# A minibinder against a Rhodoplanes elegans carrier domain-containing protein

An arginine on a loop marks one edge of this site on a carrier domain-containing protein from Rhodoplanes elegans. Beside it lies a helical surface that mixes acidic and hydrophobic side chains. The binder has 69 residues, with an arginine-rich N-terminal loop leading into two helices. All structures and binding outcomes here are computed, not measured.

Target: MDGTVMSHLTTPMRILDQAQPATRQEQVMVHPKQTAADQVRAVLCSVVSYEPDEITDDRTLYSLHADELEVDEIAVRLEIEFGVRIGADAVSGDTTVAELIATVVGRLEAA

Starting binder: PRRRHRRTDEQRYRDLLDLYERYRRYYERLLRAGSADAETRREFMENMRRLEDMIEQLAREIARARRAA

Folding the sequences together gives this model.
Amino acid sequence: MDGTVMSHLTTPMRILDQAQPATRQEQVMVHPKQTAADQVRAVLCSVVSYEPDEITDDRTLYSLHADELEVDEIAVRLEIEFGVRIGADAVSGDTTVAELIATVVGRLEAA
Amino acid sequence: PRRRHRRTDEQRYRDLLDLYERYRRYYERLLRAGSADAETRREFMENMRRLEDMIEQLAREIARARRAA
């Protein structure tokens, strides 16, 4: 690897999303869509080849054509993105997008 | 079925290597900051092992596919 990837995967700017969104709220509510759900969909979109509007809440990862490796990749990416423990058992091909979002949100709230 | 353009196996492999390197660098920063307790270190090592296993599996699949081509 040439190591030139400057990843936004690290979370220093998103640890709490405290300072920037709050001070800009009054003028530009531009990122109310930057919820955990939107971030989960972005991770899904980076792994599966569907547009975000096709990744609806009721679809399973299987229906999005994620294979077993991709399911594991999704779980790890979410763990890194959100800084939470999800575990390989919590995500399977039968997991729906809604269930995945709920898992992530639940783990964030338990922290 | 509504399938878009899938990532190629080579792209998937590169994406996993990139994820592995980014995760390792993040962890190194936590260690330098003194912010990684024993539980965090165990979780990191588990996730590193998972990533390594996925990378190895995909490398074998790519090698198999190239032999068939």

Each variant is made from, and compared with, the parent sequence, meaning the best design so far. Changes carry forward only when a variant becomes the new parent.

## The N-terminal loop and the helical face

R7M in the binder's N-terminal loop is expected to lower affinity for the target sharply. The arginine rests against target V47 and forms salt bridges with E70 and E73, whereas the methionine variant cannot be placed reliably. Those charge pairs probably help anchor the binder, despite the like charge of target R77 nearby.

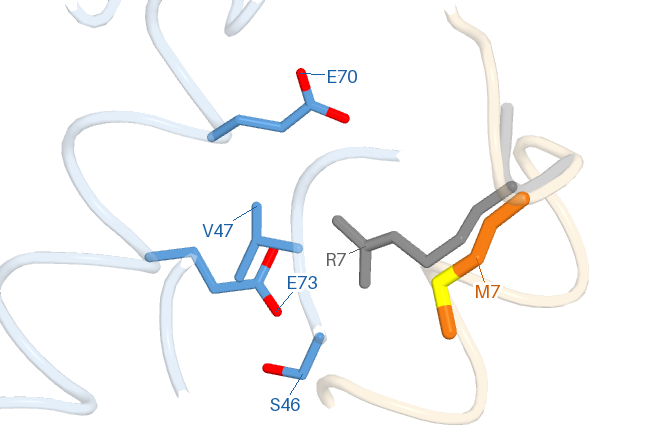
R7M overlaid on the parent's pose near target S46, V47, E70 and E73, with the old side chain gray, the new one orange and target residues blue. Here and below, any dashes link polar atoms that lie close in one sampled model; the text follows the consensus of the predictions, so the two can differ.

With L51A in helix 2, binding is expected to fall far below that of the parent sequence. The leucine touches target V76, but alanine keeps no stable contact. The binder moves, losing its R12 salt bridge to target E70 and its N47 hydrogen bond to target E79. Leucine's bulk may help set how the helices sit.

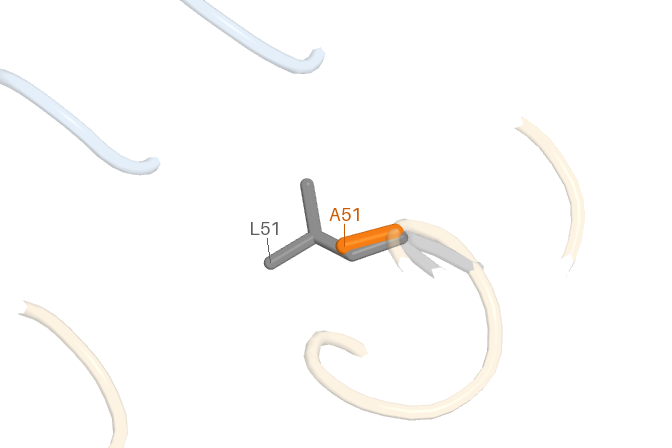
L51A in the new pose, with no target residue near enough to draw.

Against the parent, R4I in the loop plus L58F in helix 2 lowers predicted affinity. R4 lies along target S49, Y50 and E51, while isoleucine reaches only Y50. Phenylalanine meets target L69 as the leucine does, and the pose shifts. Neither change can be blamed individually.

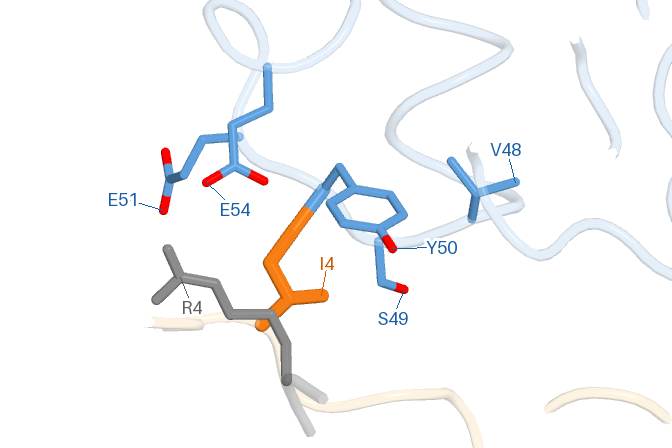
R4I in the new pose, beside target S49, Y50 and E51.

## Helix 2 near target R85

E43N in helix 2 is expected to raise affinity. The glutamate lies against target R85 without forming a salt bridge, and asparagine only grazes it as the binder repositions. These contacts do not explain the gain, though shedding a negative charge near target E79 may help. E43N joins the parent sequence.

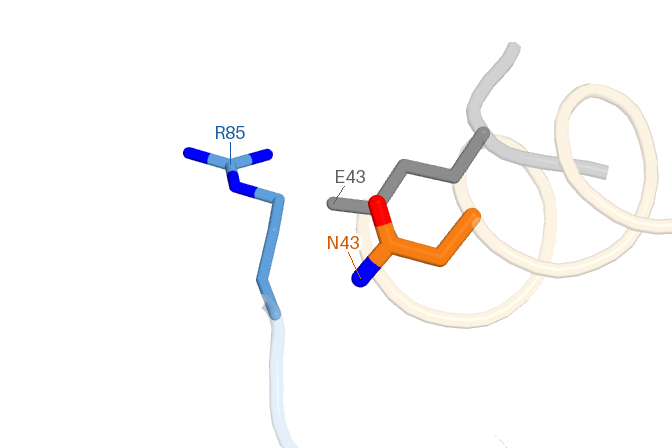
E43N next to target R85.

When R4L and N43K are combined, binding is expected to stay about level with the parent. Leucine settles against target S49 and Y50, where R4 now only brushes S49. Lysine trades a faint contact with target R85 for a hydrogen bond to the G83 backbone. The pose shifts and binder N47 loses its bond to target E79, so gains and losses may cancel.

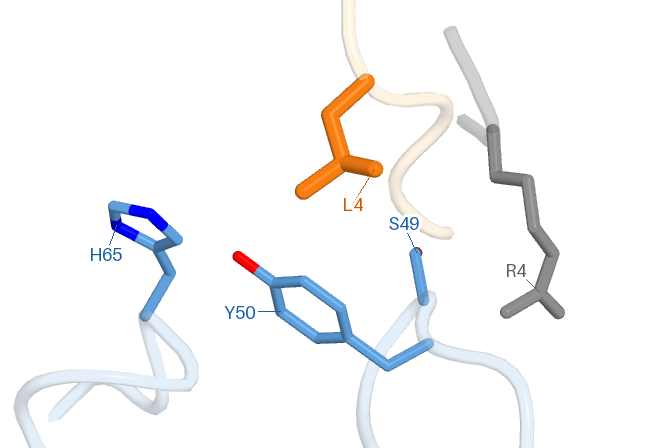
R4L in the new pose, near target S49, Y50 and H65.

## Helix 1 and the edges of the site

Relative to the parent, R2Q in the loop with Y23W in helix 1 reduces predicted affinity. Position 2 exchanges contact with target Y50 for a backbone hydrogen bond with E54. Both aromatic rings at position 23 lie against target I80. Tryptophan may fit less well, but the contacts show no clear cause and the changes are not separated.

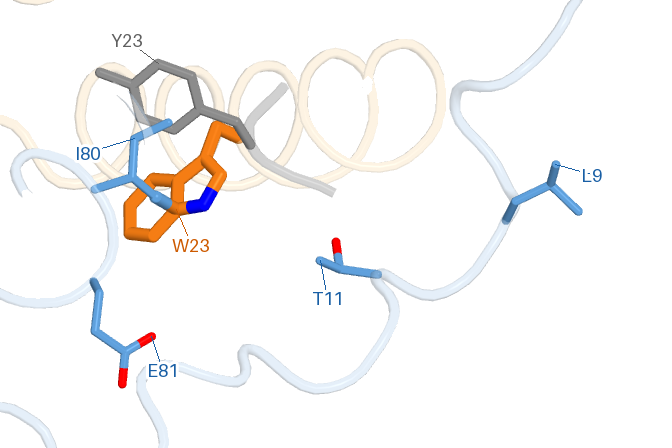
Y23W near target I80 and E81.

R22A in helix 1 together with T40D in helix 2 is expected to raise affinity greatly. Alanine removes a positive charge close to target R77 and just reaches I80. Aspartate forms a salt bridge with target R85, where threonine has no lasting contact.

Relieving a repulsion and adding an attraction plausibly both help, though their shares are unknown. In the shifted pose, binder R4 gains contacts with target C45, S49 and E51, while binder L19 leaves target I80 and binder L51 leaves target V76. Both changes enter the parent sequence.

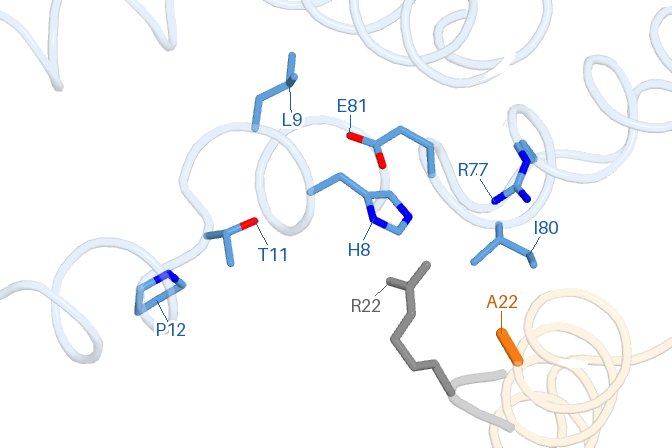
R22A near target R77, I80 and E81.

With P1D and R2Y at the N-terminus, binding is expected to remain near the parent's level. The old residues skim the target around S49, Y50 and E54, and neither replacement holds a contact. Binder R4 loses its hydrogen bonds, while binder H5 gains a backbone bond to target S49. The loop seems to have alternative ways to lie here.

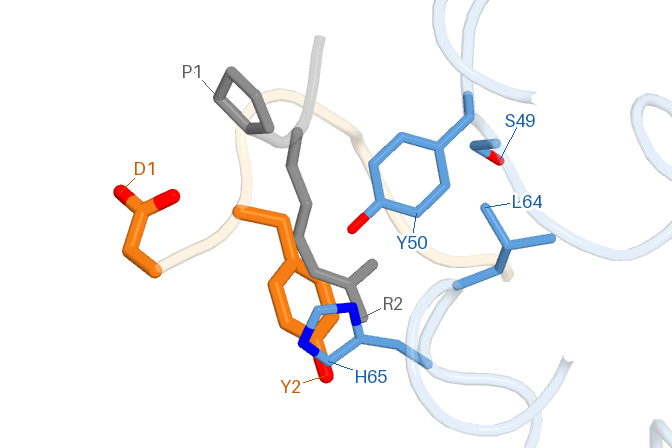
P1D and R2Y with target S49, Y50, L64 and H65.

Taking the parent as baseline, L19Q in helix 1 plus R50Y in helix 2 lowers predicted affinity steeply. L19 spans target E73, V76 and R77, but polar glutamine retains only R77. Tyrosine keeps R50's contact with target A88 and forfeits its salt bridge to D72. The pose moves, and either the lost hydrophobic cover or the lost charge pair could be responsible.

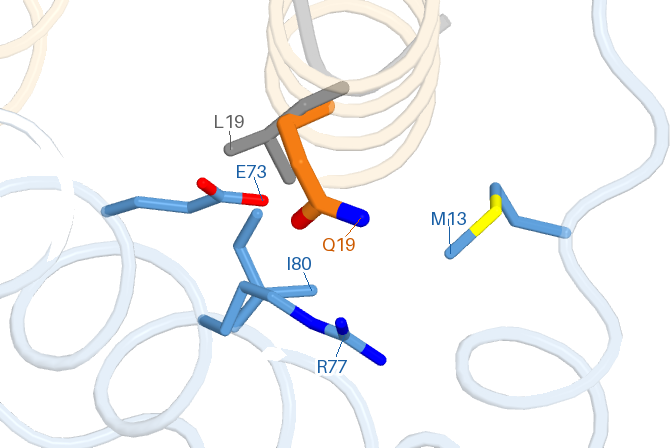
L19Q in the new pose, near target E73, R77 and I80.

R4L in the loop with D40K in helix 2 is expected to weaken binding. Leucine gives up R4's hydrogen bonds to target C45 and S49 and its salt bridge to E51. Lysine loses the salt bridge to target R85 and finds no steady partner, although binder E46 pairs with R85 in the shifted pose. R4L is tolerated in the earlier pairing with N43K, so the charge reversal is the likelier cause, though unproven.

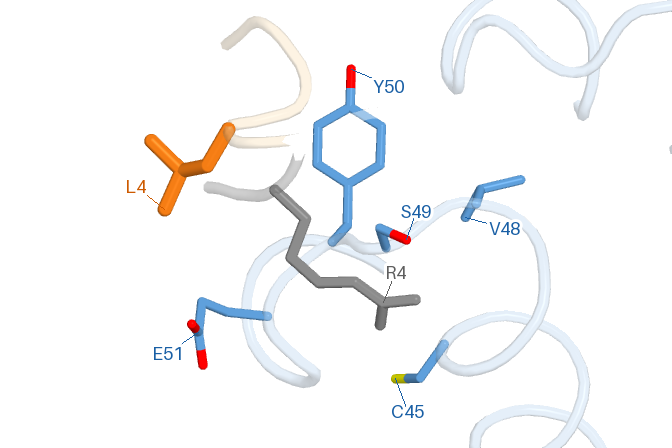
R4L beside target C45, S49, Y50 and E51.

With E28A in helix 1, binding is expected to stay roughly unchanged. Neither side chain makes a stable contact with the target, which probably explains the tolerance. Binder N47 loses its contact with target V76 at no evident cost.

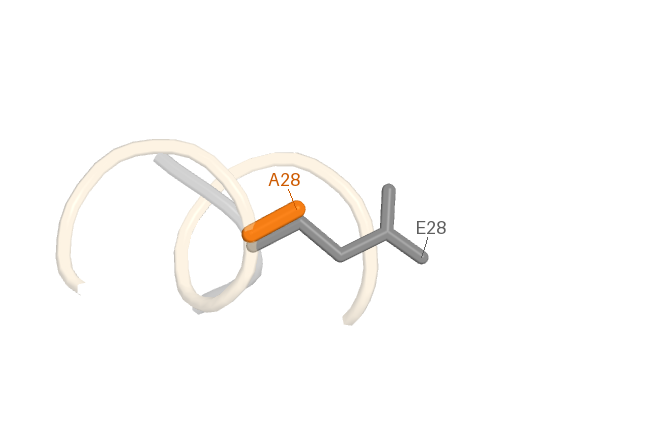
E28A, with no target residue within drawing range.

## The target's E79–R85 region and the binder's N-terminus

Compared with the parent, N43E, which restores the starting residue, lowers predicted affinity by a large margin. In this parent, N43 hydrogen bonds to target E79 and lies against R85. Glutamate keeps the R85 contact but replaces the bond with a close approach of two negative charges. That repulsion would also fit the earlier benefit of E43N.

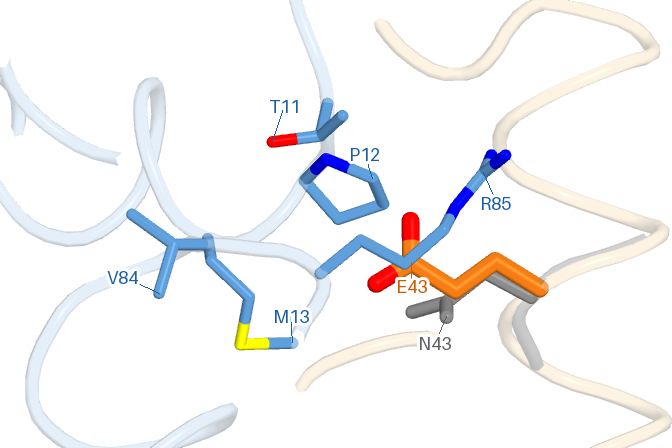
N43E in the new pose, near target V84 and R85.

P1S in the binder is expected to leave affinity essentially intact. Proline brushes target Y50 and E54, and serine brushes E51. Such light contacts probably contribute little either way.

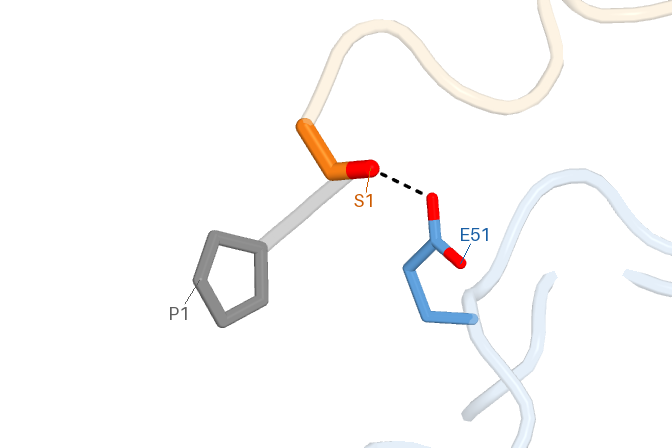
P1S in the new pose, beside target E51.

With N43D in helix 2, binding is expected to drop far below the parent's. Aspartate gains a salt bridge to target R85 but loses the hydrogen bond to E79, and binder D37 loses its own bridge to R85. Aspartate is almost the same shape as asparagine, so the likely problem is an acid replacing a hydrogen bond donor.

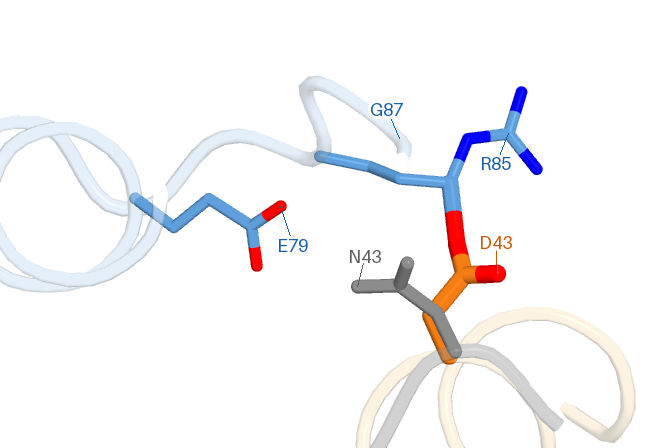
N43D with target E79, R85 and G87.

Against the parent, P1S plus R4E keeps predicted affinity near baseline. Neither new residue holds onto the target, so R4's hydrogen bonds and its salt bridge to target E51 disappear. Binder H5 picks up a backbone bond to target S49, which may compensate. R4 appears dispensable despite its contacts.

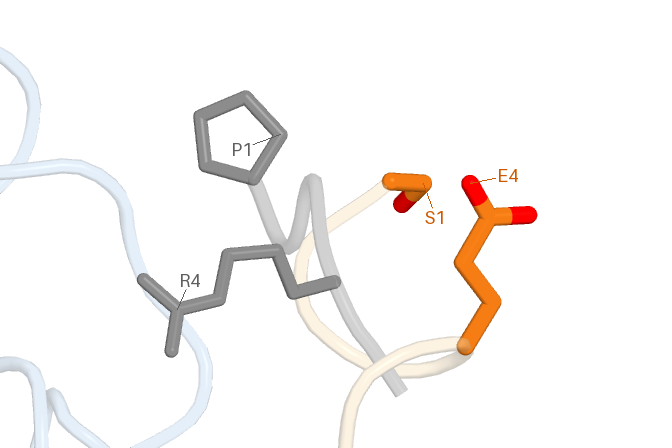
P1S and R4E in the new pose, with no target residue close enough to show.

P1R is expected to have little effect on affinity. Like proline, arginine only skims target Y50 and E54, and it forms no salt bridge. Binder R4 loses its backbone bond with target S49, apparently without penalty.

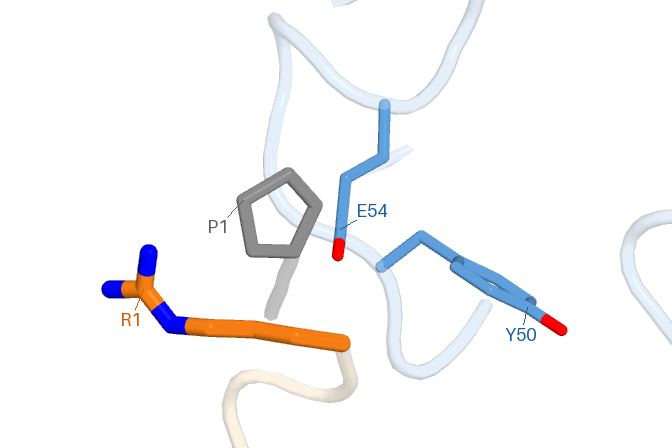
P1R near target Y50 and E54.

## The loop and helix 1 along target S49, E73 and I80

When R3Y in the loop is paired with A22V in helix 1, binding is expected to decrease greatly. Tyrosine lies against target S49, which R3 touches only lightly, while valine loses alanine's slight contact with target I80. The binder shifts and its R4 loses both hydrogen bonds. Branched valine may suit the helix poorly, but the contacts do not single out either change.

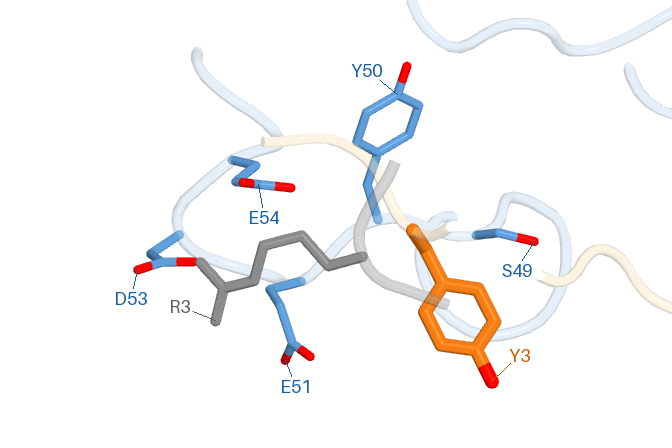
R3Y near target S49, Y50, E51 and E54.

With the parent as reference, L16Y in helix 1 leaves predicted affinity about the same. Tyrosine keeps leucine's contact with target E73, adds a hydrogen bond to it and reaches L69. The loss of binder R12's salt bridge to target E70 may offset these additions.

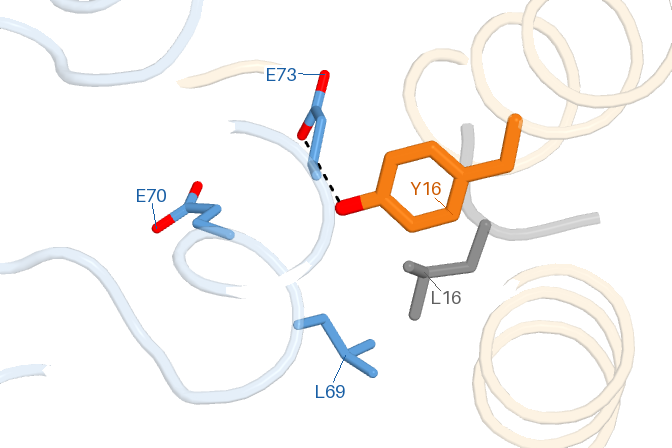
L16Y with target L69, E70 and E73.

## The whole interface

The best design carries R22A, T40D and E43N. It has a confidently modelled interface and is predicted to bind far better than the starting binder.

Best design: PRRRHRRTDEQRYRDLLDLYEAYRRYYERLLRAGSADAEDRRNFMENMRRLEDMIEQLAREIARARRAA

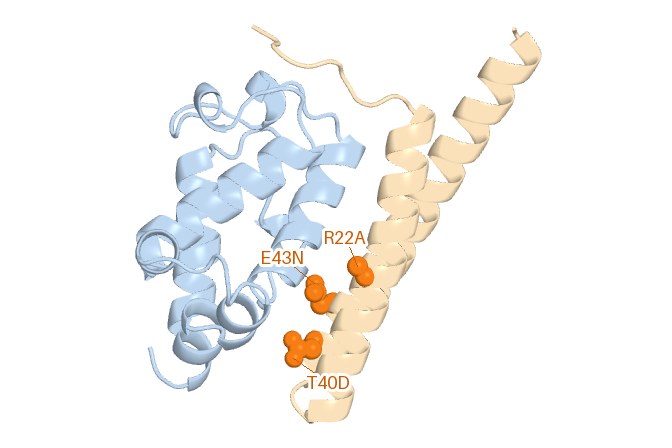
The final complex, with the target pale blue, the binder pale orange and side chains that differ from the start shown as orange spheres.

The predictions favor positive side chains facing the target's acidic patch. Binder R7 pairs with target E70 and E73, binder R12 with D67 and E70, and binder R50 with D72. Only R7 is tested alone, and the models strongly favor keeping it.

They also favor hydrophobic cover over target L69, V76 and I80, supplied by binder L19, Y23, Y26, M54 and L58. Binder position 51 fares better as leucine than alanine, even though its direct contact is absent from the final pose.

Near target R85, the placement of charge matters. The models favor aspartate at binder position 40 together with alanine at 22, with binder D37 also pairing with R85. Position 43 suits a neutral hydrogen bond donor, asparagine, which joins binder N47 in bonding to target E79. Binder positions 1 and 28 are permissive, 4 is often so, and 16 accepts leucine or tyrosine.

The main things to avoid, on these predictions, are an acid at binder position 43, the loss of R7 and a small residue at 51. Evidence from paired changes also argues against a positive charge at 22 or 40.